Researcher: The starting design is a 78-residue minibinder for a LytTr DNA-binding domain protein from Coriobacteriaceae.

Target: MVIQHIQQEGQRDIKVVVTSAPADPHAIRIIDQLKTLDGKLIAYEPGTVTHRILPYNDVLFIEIHAHRCWVYCTNGMKLESSQRLYELEESLAHTEFIRISKQVIVNFDKVLRIRPEFNHRLMLELEDGTQILVTRNYVSEIKRRLSML

Starting binder: SRLRTMVLVGQAEVEWMTDAERAHAIRAVREEAERIPRPSRRSREVLRLAREAERRGRYDAATAGRLFDEMVRIYESN

The predicted pose of the binder on its target:
């Protein structure tokens, strides 16, 4: 693999070009890693192949509902992910996204307040007013994950 | 940020946290406050409270709760 770093005056964004044989599995892995570093999520208009590239900052939370993986955006859009929740949890492991139940991942940069609830649970209030319950089993997991920062 | 998330969770869970968990959160707040080169008055008070708690070994819910409340006030004013 050959790596070339070209520095240009006035360049504001990093440009990465991957040149390879068609469908090269090594190139696909490199591109996937670069997307993770870029802090963006791929999501689809529901039931279509039309995709959007979402900065993490545009995402409030991700929810499994009716066997579909929904991405809820700050602008009110509801998009769909092709990934399973555990795959998203793994790719987002070093971000502010934390899995808070079997069905939900929350972007904690979008949480305004957390208040205690009955039976050792937590209620999250997101910036758009959405309220999401953290179940007891995940409260311990959240605390453990935060202690490992 | 991870620290902000820890403070928000800590504020809600302060009565249910162990002393070790409260101590970890207080240490993380102190270390971050020490890195600020020109701290505000509120940030200096947070640092003072965190240092006092660590010096005395006071990690009870009331002590930690006051610190978390002050940190949340910082986040809400920014």
């Amino acid at each position: 693999m050959v790596i070339q770093h070209i520095q240009q005056e006035g360049q504001r964004d990093i440009k990465v070009v991957v040149t390879s044989a068609p469908a090269d599995p090594h190139a696909i892995r490199i591109i996937d890693q670069l997307k993770t570093l870029d802090g963006k999520l791929i999501a689809y208009e529901p039931g279509t192949v039309t995709h959007r590239i979402l900065p993490y900052n545009d995402v409030l939370f991700i929810e499994i509902h009716a066997h579909r993986c929904w991405v809820y955006c700050t602008n009110g859009m509801k998009l769909e992910s092709s990934q399973r929740l555990y795959e998203l949890e793994e790719s987002l492991a070093h971000t502010e996204f934390i899995r808070i139940s079997k069905q939900v991942i929350v972007n904690f940069d979008k949480v305004l307040r957390i208040r205690p609830e009955f039976n050792h649970r937590l209620m999250l209030e997101l910036e758009d007013g959405t309220q999401i319950l953290v179940t007891r089993n995940y409260v311990s997991e959240i605390k453990r994950r935060l202690s490992m920062l | 940020s991870r620290l902000r998330t820890m403070v928000l969770v800590g504020q809600a869970e302060v009565e249910w946290m162990t002393d070790a968990e409260r101590a970890h959160a207080i240490r993380a707040v102190r270390e971050e406050a020490e890195r600020i080169p020109r701290p505000s008055r509120r940030s200096r008070e947070v640092l003072r409270l965190a240092r006092e708690a660590e010096r005395r070994g006071r990690y009870d819910a009331a002590t930690a709760g006051r610190l978390f409340d002050e940190m949340v006030r910082i986040y809400e004013s920014n």

How does it sit?

Modeller: The binder's first helix lies across the target's Phe108, Ile114, Leu122, Val139, Ile142 and Leu146. Binder Glu13 and Glu21 form salt bridges with target Lys143, and His24, in the second helix, reaches target Ser147. Every residue we name above position 78 is the target's, and the rest are the binder's. The structures and binding effects are all computed, so treat them as informed guesses rather than measurements.

Researcher: Leu8, in the first helix, rests against target Ile114. L8F: keep or toss, binding-wise?

Modeller: Toss; predicted binding worsens greatly. Phenylalanine still meets Ile114 but gains no partner. Both side chains are hydrophobic, so the trouble is probably the size or shape of the rigid ring.

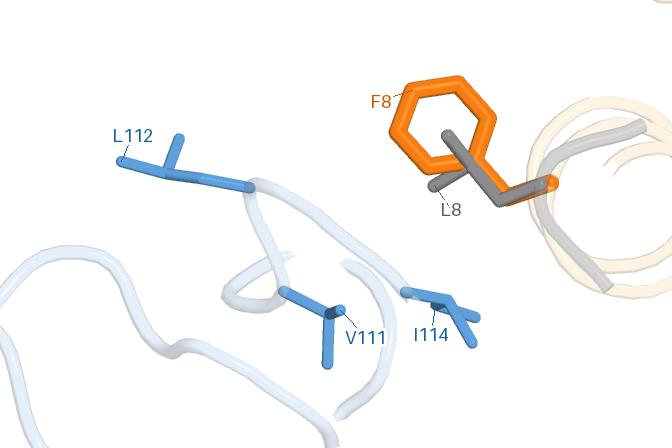
L8F beside target Val111, Leu112 and Ile114, with the old side chain gray, the new one orange and target residues blue. These views use one predicted model apiece and draw its polar contacts as dashes; only those that persist from model to model count as bonds in the text.

Researcher: Further along that helix, Glu15 has no lasting target contact and Trp16 leans on His120. Say what E15G+W16R does to the interaction.

Modeller: It tightens the predicted interaction, and this variant becomes the incumbent, our best so far. Arg16 stays against His120, Gly15 makes no contact, and the Glu21 bridge to Lys143 disappears. A flexible, positive side chain may suit the neighbourhood of target Glu117, but neither substitution is isolated.

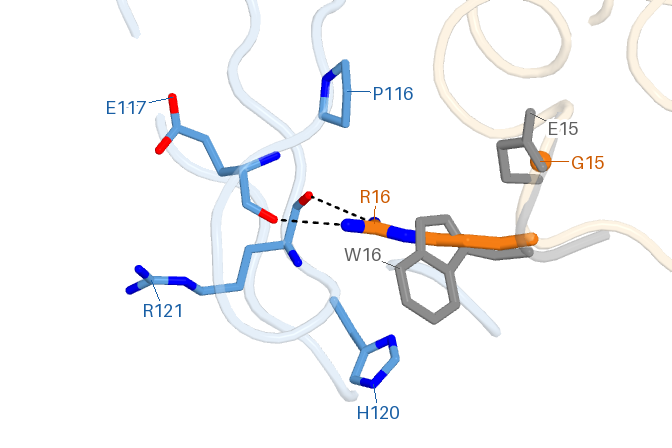
E15G+W16R with target Pro116, Glu117, His120 and Arg121.

Researcher: Ser1, just ahead of the helix, has a backbone hydrogen bond to Asp109. Is the S1R variant worse at binding than the incumbent?

Modeller: No, it is predicted to be about equivalent, so the incumbent stays. Arg1 bonds to the backbone of His94 instead, while Arg2 trades its backbone bond to Glu96 for contacts with Ala93 and Ile98. The exchanges seem to cancel.

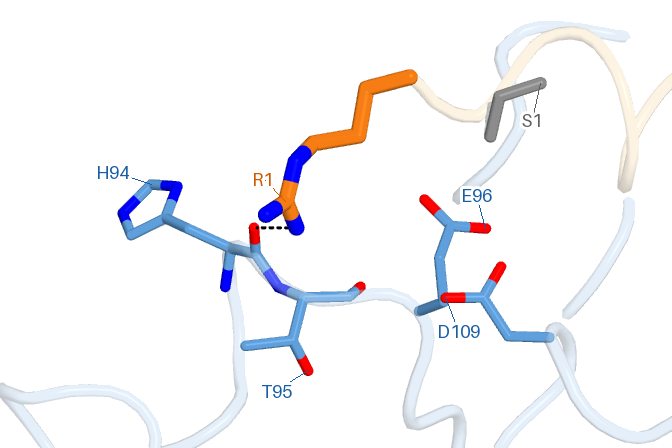
S1R with target His94, Thr95, Glu96 and Asp109.

Researcher: Thr18, in the loop after the first helix, has no regular partner on the target. Gain, loss or no change from T18S?

Modeller: No change is predicted, and Thr18 stays. Serine also makes no contact, so the missing methyl group probably matters little.

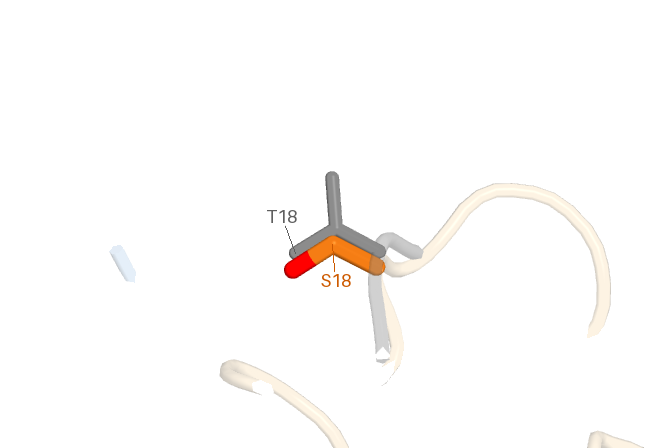
T18S, with no target residue near enough to draw.

Researcher: In the incumbent, Thr5 hydrogen-bonds to Glu96 and nestles against Phe108 and Leu146. Glu70, in the fourth helix, is off the interface. T5L+E70Q: keep or toss?

Modeller: Toss; modelled binding worsens. Leu5 retains the hydrophobic contacts but has no hydroxyl for Glu96, and Arg2 loses its salt bridge and backbone bond to that glutamate too. Gln70 makes no contact, so I suspect position 5.

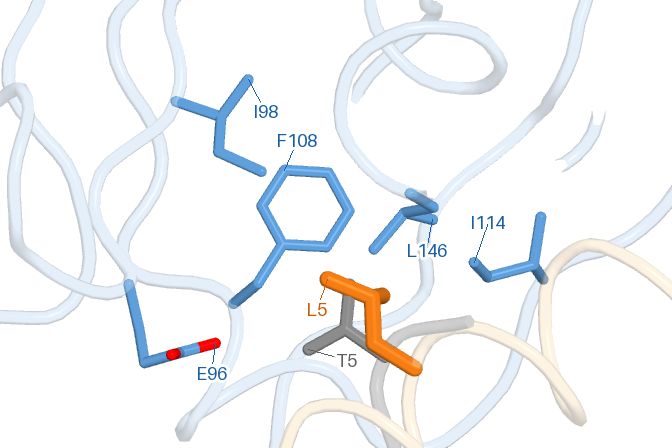
T5L with target Glu96, Ile98, Phe108, Ile114 and Leu146.

Researcher: Arg4 donates hydrogen bonds to the backbone of Phe108 and Val111, and Arg16 lies against His120. What does R4Q+R16E do to the interaction?

Modeller: It loosens the predicted interaction greatly. Gln4 has no lasting contact, Glu16 only grazes Lys143, and Thr5 lets go of Glu96. Leu8 reaches Leu112 and Glu76 pairs with Arg113, apparently without compensating. Glutamine may be too short for those carbonyls, and Glu117 may repel the new acid.

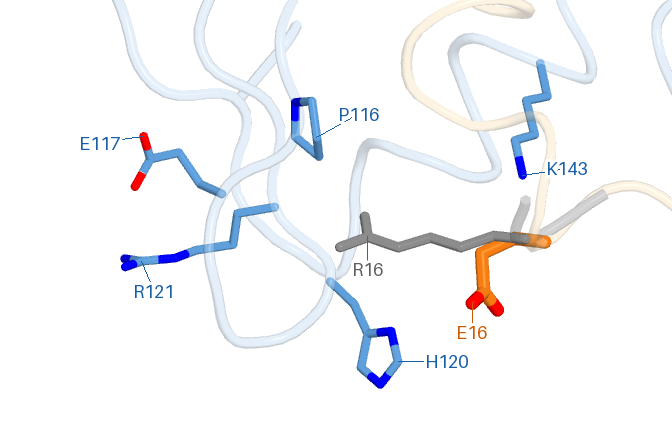
R16E with target Pro116, Glu117, His120, Arg121 and Lys143.

Researcher: Leu8 contacts Ile114, and Glu76, in the fourth helix, just brushes Arg113. Does L8F+E76W bind worse than the incumbent?

Modeller: Yes, far worse in the prediction. The placement is too uncertain for contacts to be read. L8F fares badly alone, so this says little about Trp76.

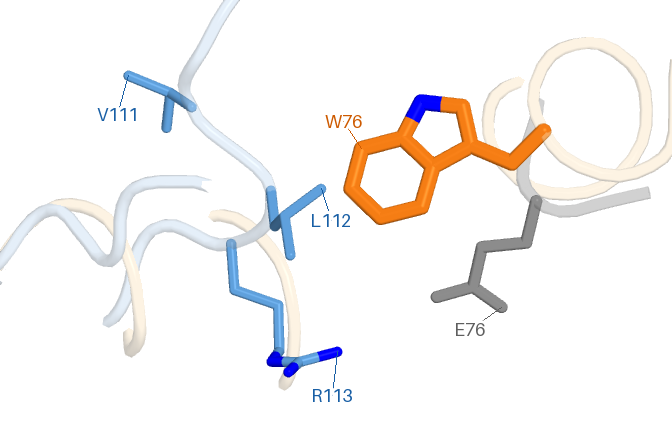
E76W, overlaid on the earlier design's pose, with target Val111, Leu112 and Arg113.

Researcher: Ser1 bonds to Asp109, and Thr5 sits among Glu96, Phe108 and Leu146. Gain, loss or no change from S1Y+T5L?

Modeller: A large predicted loss. Tyr1 gives up Asp109 and merely skims Glu96. Leu5 again keeps its hydrophobic neighbours, while the hydrogen bonds to Glu96 from positions 2 and 5 vanish. That repetition implicates leucine, and tyrosine may add to the cost.

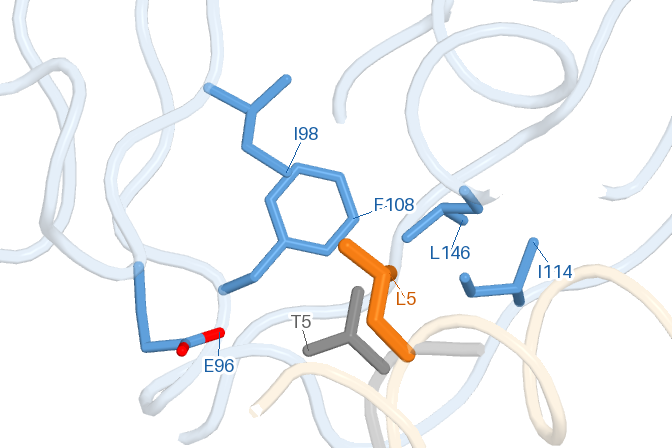
T5L with target Glu96, Ile98, Phe108, Ile114 and Leu146.

Researcher: Gly10, in the first helix, is just within reach of Met148. Arg55, in the third, and Glu70 are off the interface. Keep or toss G10A+R55A+E70S?

Modeller: Keep; predicted binding improves, giving a new incumbent. Ala10 still only brushes Met148, and Ala55 and Ser70 make no contact. Met6 gains Leu146, while Met17 eases away from Met148. Alanine favors a helix more than glycine does and may steady this one, but the credit belongs to the set.

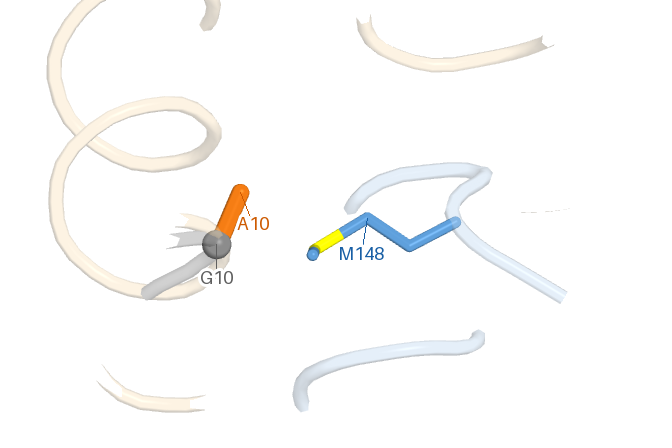
G10A beside target Met148.

Researcher: Arg2 now bonds to Thr95 and Glu96, salt-bridges the latter, and lies against Leu146, near the like-charged Arg145. Ala12 sits against Ile114 and Arg115. Say what R2Y+A12N does.

Modeller: It loosens the modelled interaction greatly. Tyr2 keeps the backbone bond to Glu96 and adds one to Leu146, but cannot form a salt bridge. Asn12 bonds to the backbone of Ile114. However, Met6 leaves Leu146, and Arg16 swaps the backbone bonds it has in the incumbent, to Glu117 and Arg121, for one to His120. The larger residue at 12 may be nudging the helix, though either substitution could be responsible.

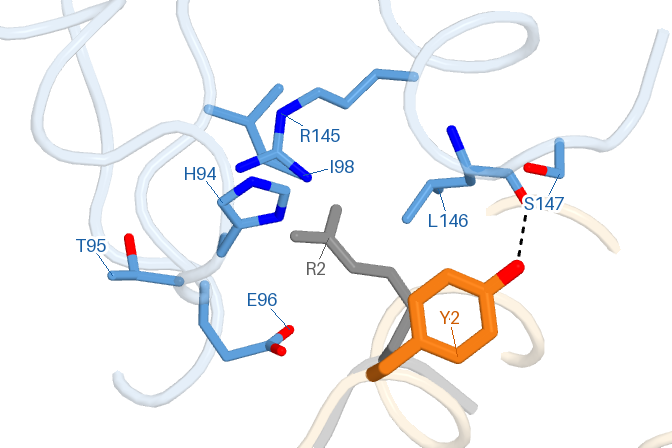
R2Y with target Thr95, Glu96, Arg145, Leu146 and Ser147.

Researcher: Ala12 meets Ile114 and Arg115, Glu13 touches Leu122 and salt-bridges Lys143, and the loop residue Met17 grazes Met148. Is A12D+E13L+M17T worse than the incumbent?

Modeller: Yes, it is predicted to bind worse. Asp12 extends to Pro116, Leu13 touches Lys143 without a charge to pair with it, and Thr17 loses contact. Leu8 also comes off Ile114. Losing the salt bridge and putting an acid beside that isoleucine are both plausible costs.

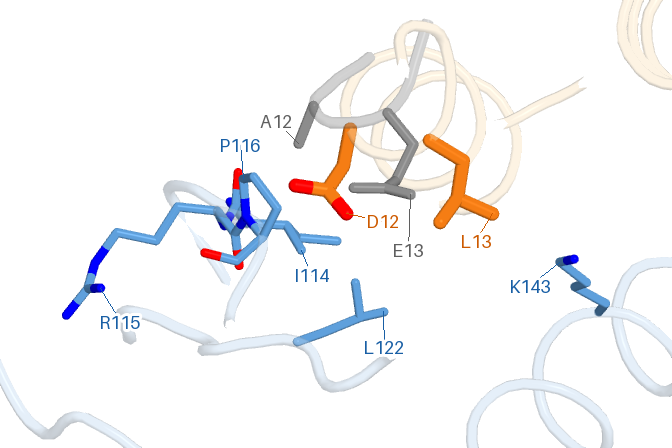
A12D+E13L, with the old binder overlaid on the new pose, near target Ile114, Arg115, Pro116, Leu122 and Lys143.

Researcher: Ser43, in the third helix, has no steady contact with the target. Gain, loss or no change from S43E?

Modeller: A predicted gain, and it becomes the incumbent. Glu43 is off the interface too. Elsewhere, Arg2 bonds to Ser147, Val9 meets Ile142 and His24 meets Leu149, while Met6 leaves Met148 and Glu13 leaves Leu122. Glutamate might stabilise the arginine-rich binder, but the contacts don't explain the gain.

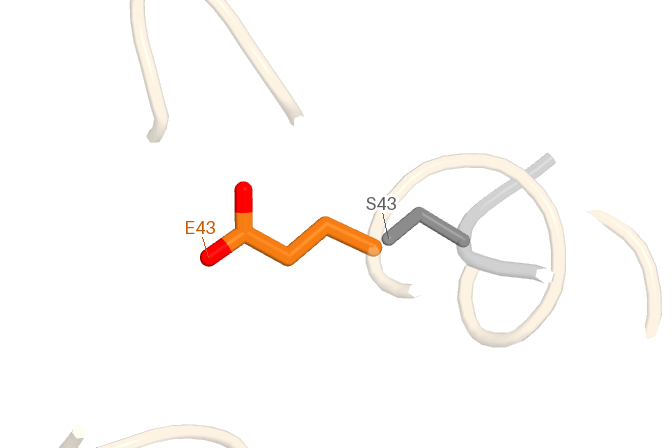
S43E, with the old binder overlaid on the new pose and no target residue near enough to draw.

Researcher: Ala25, in the second helix, lightly touches Met148. A25K: keep or toss?

Modeller: Either; predicted binding is about the same, so Ala25 stays. Lys25 lies along Met148 and bonds to its backbone, but Val9 loses Ile142 and Leu146, and Arg16 loses Pro116. Contact at the edge seems to be traded for contact at the centre.

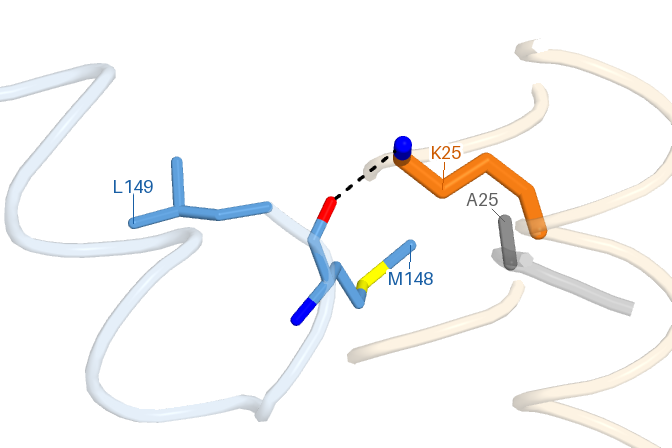
A25K with target Met148 and Leu149.

Researcher: Ser1 bonds to Asp109, and Arg4 to the backbone of Phe108 and Val111. Arg16 lies against Pro116 and His120 and bonds to the backbone of Glu117 and Arg121. What does S1W+R4Y+R16I do?

Modeller: It loosens the predicted interaction greatly. Trp1 spreads over Glu96, Ile98, Phe108, Asp109 and Leu146, and Tyr4 bonds to the backbone of Leu112, but Ile16 hardly reaches His120. Arg2 and Thr5 lose their bonds to Glu96. The added surface apparently cannot replace the polar anchors.

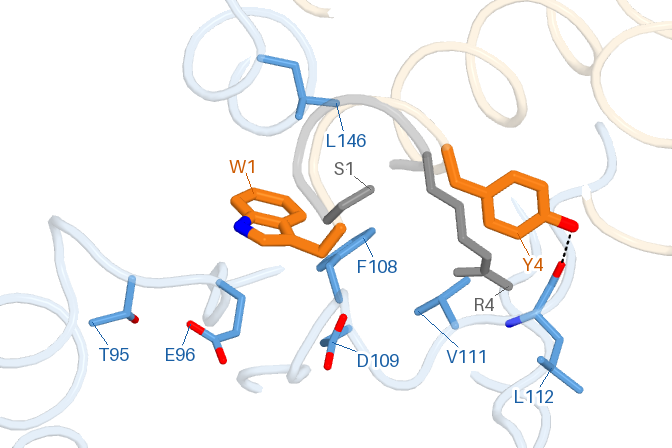
S1W+R4Y with target Glu96, Phe108, Asp109, Val111, Leu112 and Leu146.

Researcher: Ala12 still rests against Ile114 and Arg115. Is A12S worse than the incumbent?

Modeller: No, its computed binding is roughly equivalent, and alanine stays. Ser12 keeps Ile114 and loses Arg115. It is probably small enough to leave the helix seated.

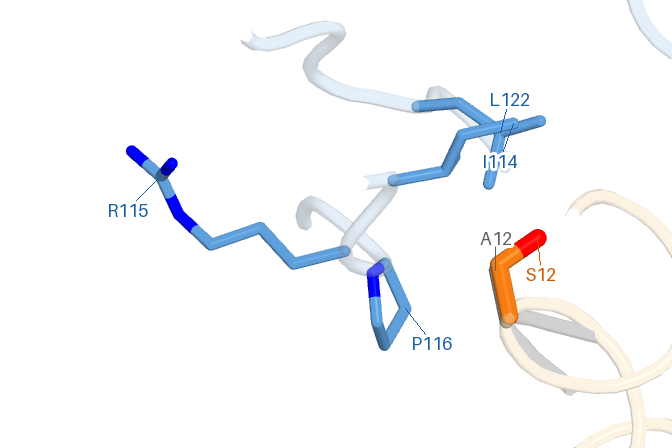
A12S with target Ile114, Arg115, Pro116 and Leu122.

Researcher: Arg2 now bonds to Glu96, Arg145 and Ser147 and lies against Leu146, with Ala12 as before. Gain, loss or no change from R2L+A12I?

Modeller: A large predicted loss. Leu2 keeps Leu146 and the backbone bond to Glu96, but its side chain cannot hydrogen-bond. Ile12 meets Ile114 and Pro116, while Leu8 loses Ile114, Arg4 loses Phe108 and Arg16 loses Pro116. Bulk at 12 may lift the helix, though the loss of Arg2 confounds that reading.

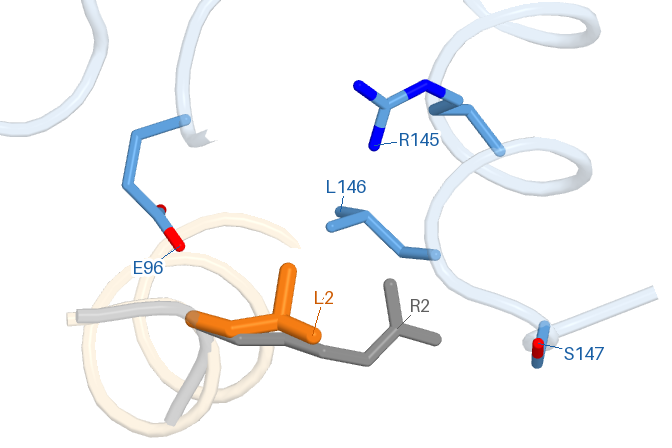
R2L with target Glu96, Arg145, Leu146 and Ser147.

Researcher: Thr5 bonds to Glu96 beside Phe108 and Leu146, and Leu8 rests against Ile114. Keep or toss T5V+L8W?

Modeller: Toss; predicted binding worsens greatly. Valine keeps threonine's shape and hydrophobic contacts but lacks its hydroxyl. Trp8 covers Leu112, Arg113 and Ile114 and bonds to the Leu112 backbone, yet Val9 loses Ile142. Both substitutions echo earlier losses, so both may contribute.

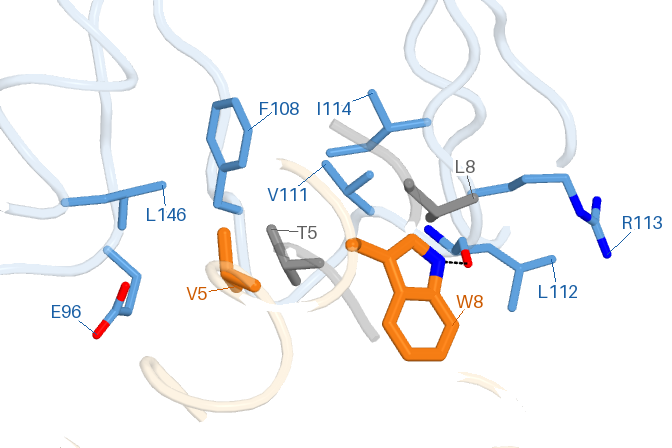
T5V+L8W with target Glu96, Phe108, Leu112, Arg113, Ile114 and Leu146.

Researcher: Which design is best overall?

Modeller: The one carrying G10A+E15G+W16R+S43E+R55A+E70S. It is predicted to bind far better than the start, with a confidently modelled interface.

Final binder: SRLRTMVLVAQAEVGRMTDAERAHAIRAVREEAERIPRPSRREREVLRLAREAEARGRYDAATAGRLFDSMVRIYESN

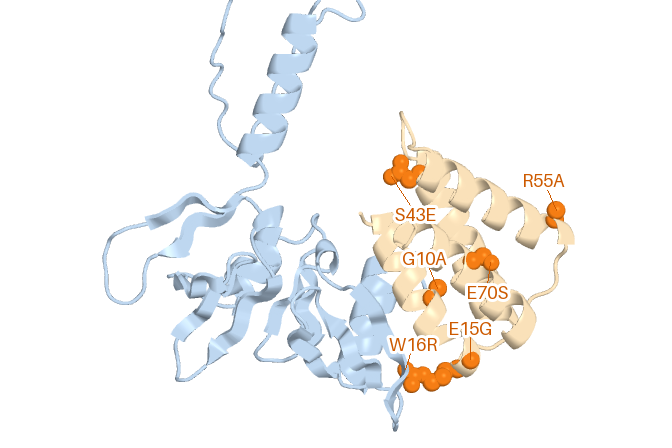
The final complex, with the target pale blue, the binder pale orange and side chains that differ from the start as orange spheres.

Researcher: What does this target want from a binder?

Modeller: The predictions favor a closely seated helix with modest hydrophobic side chains: Met6 on Leu146, Leu8 on Ile114, Val9 against Ile142, Leu146 and Met148, and a small alanine or serine at 12. Threonine at 5 supplies both packing and a hydroxyl for Glu96.

Around these, they favor arginines at 2, 4 and 16 that reach the target's backbone, Glu13 paired with Lys143, and His24 at Ser147. Support for these polar residues and Thr5 comes from combined substitutions or contacts alone, so it is less certain. Positions off the interface can also help, as Glu43 does.

The predictions argue against aromatic rings at 8 and, more tentatively, against larger residues at 12, purely hydrophobic ones at 5, and replacing the anchoring arginines. Extra contacts at one position often come with losses elsewhere along the helix.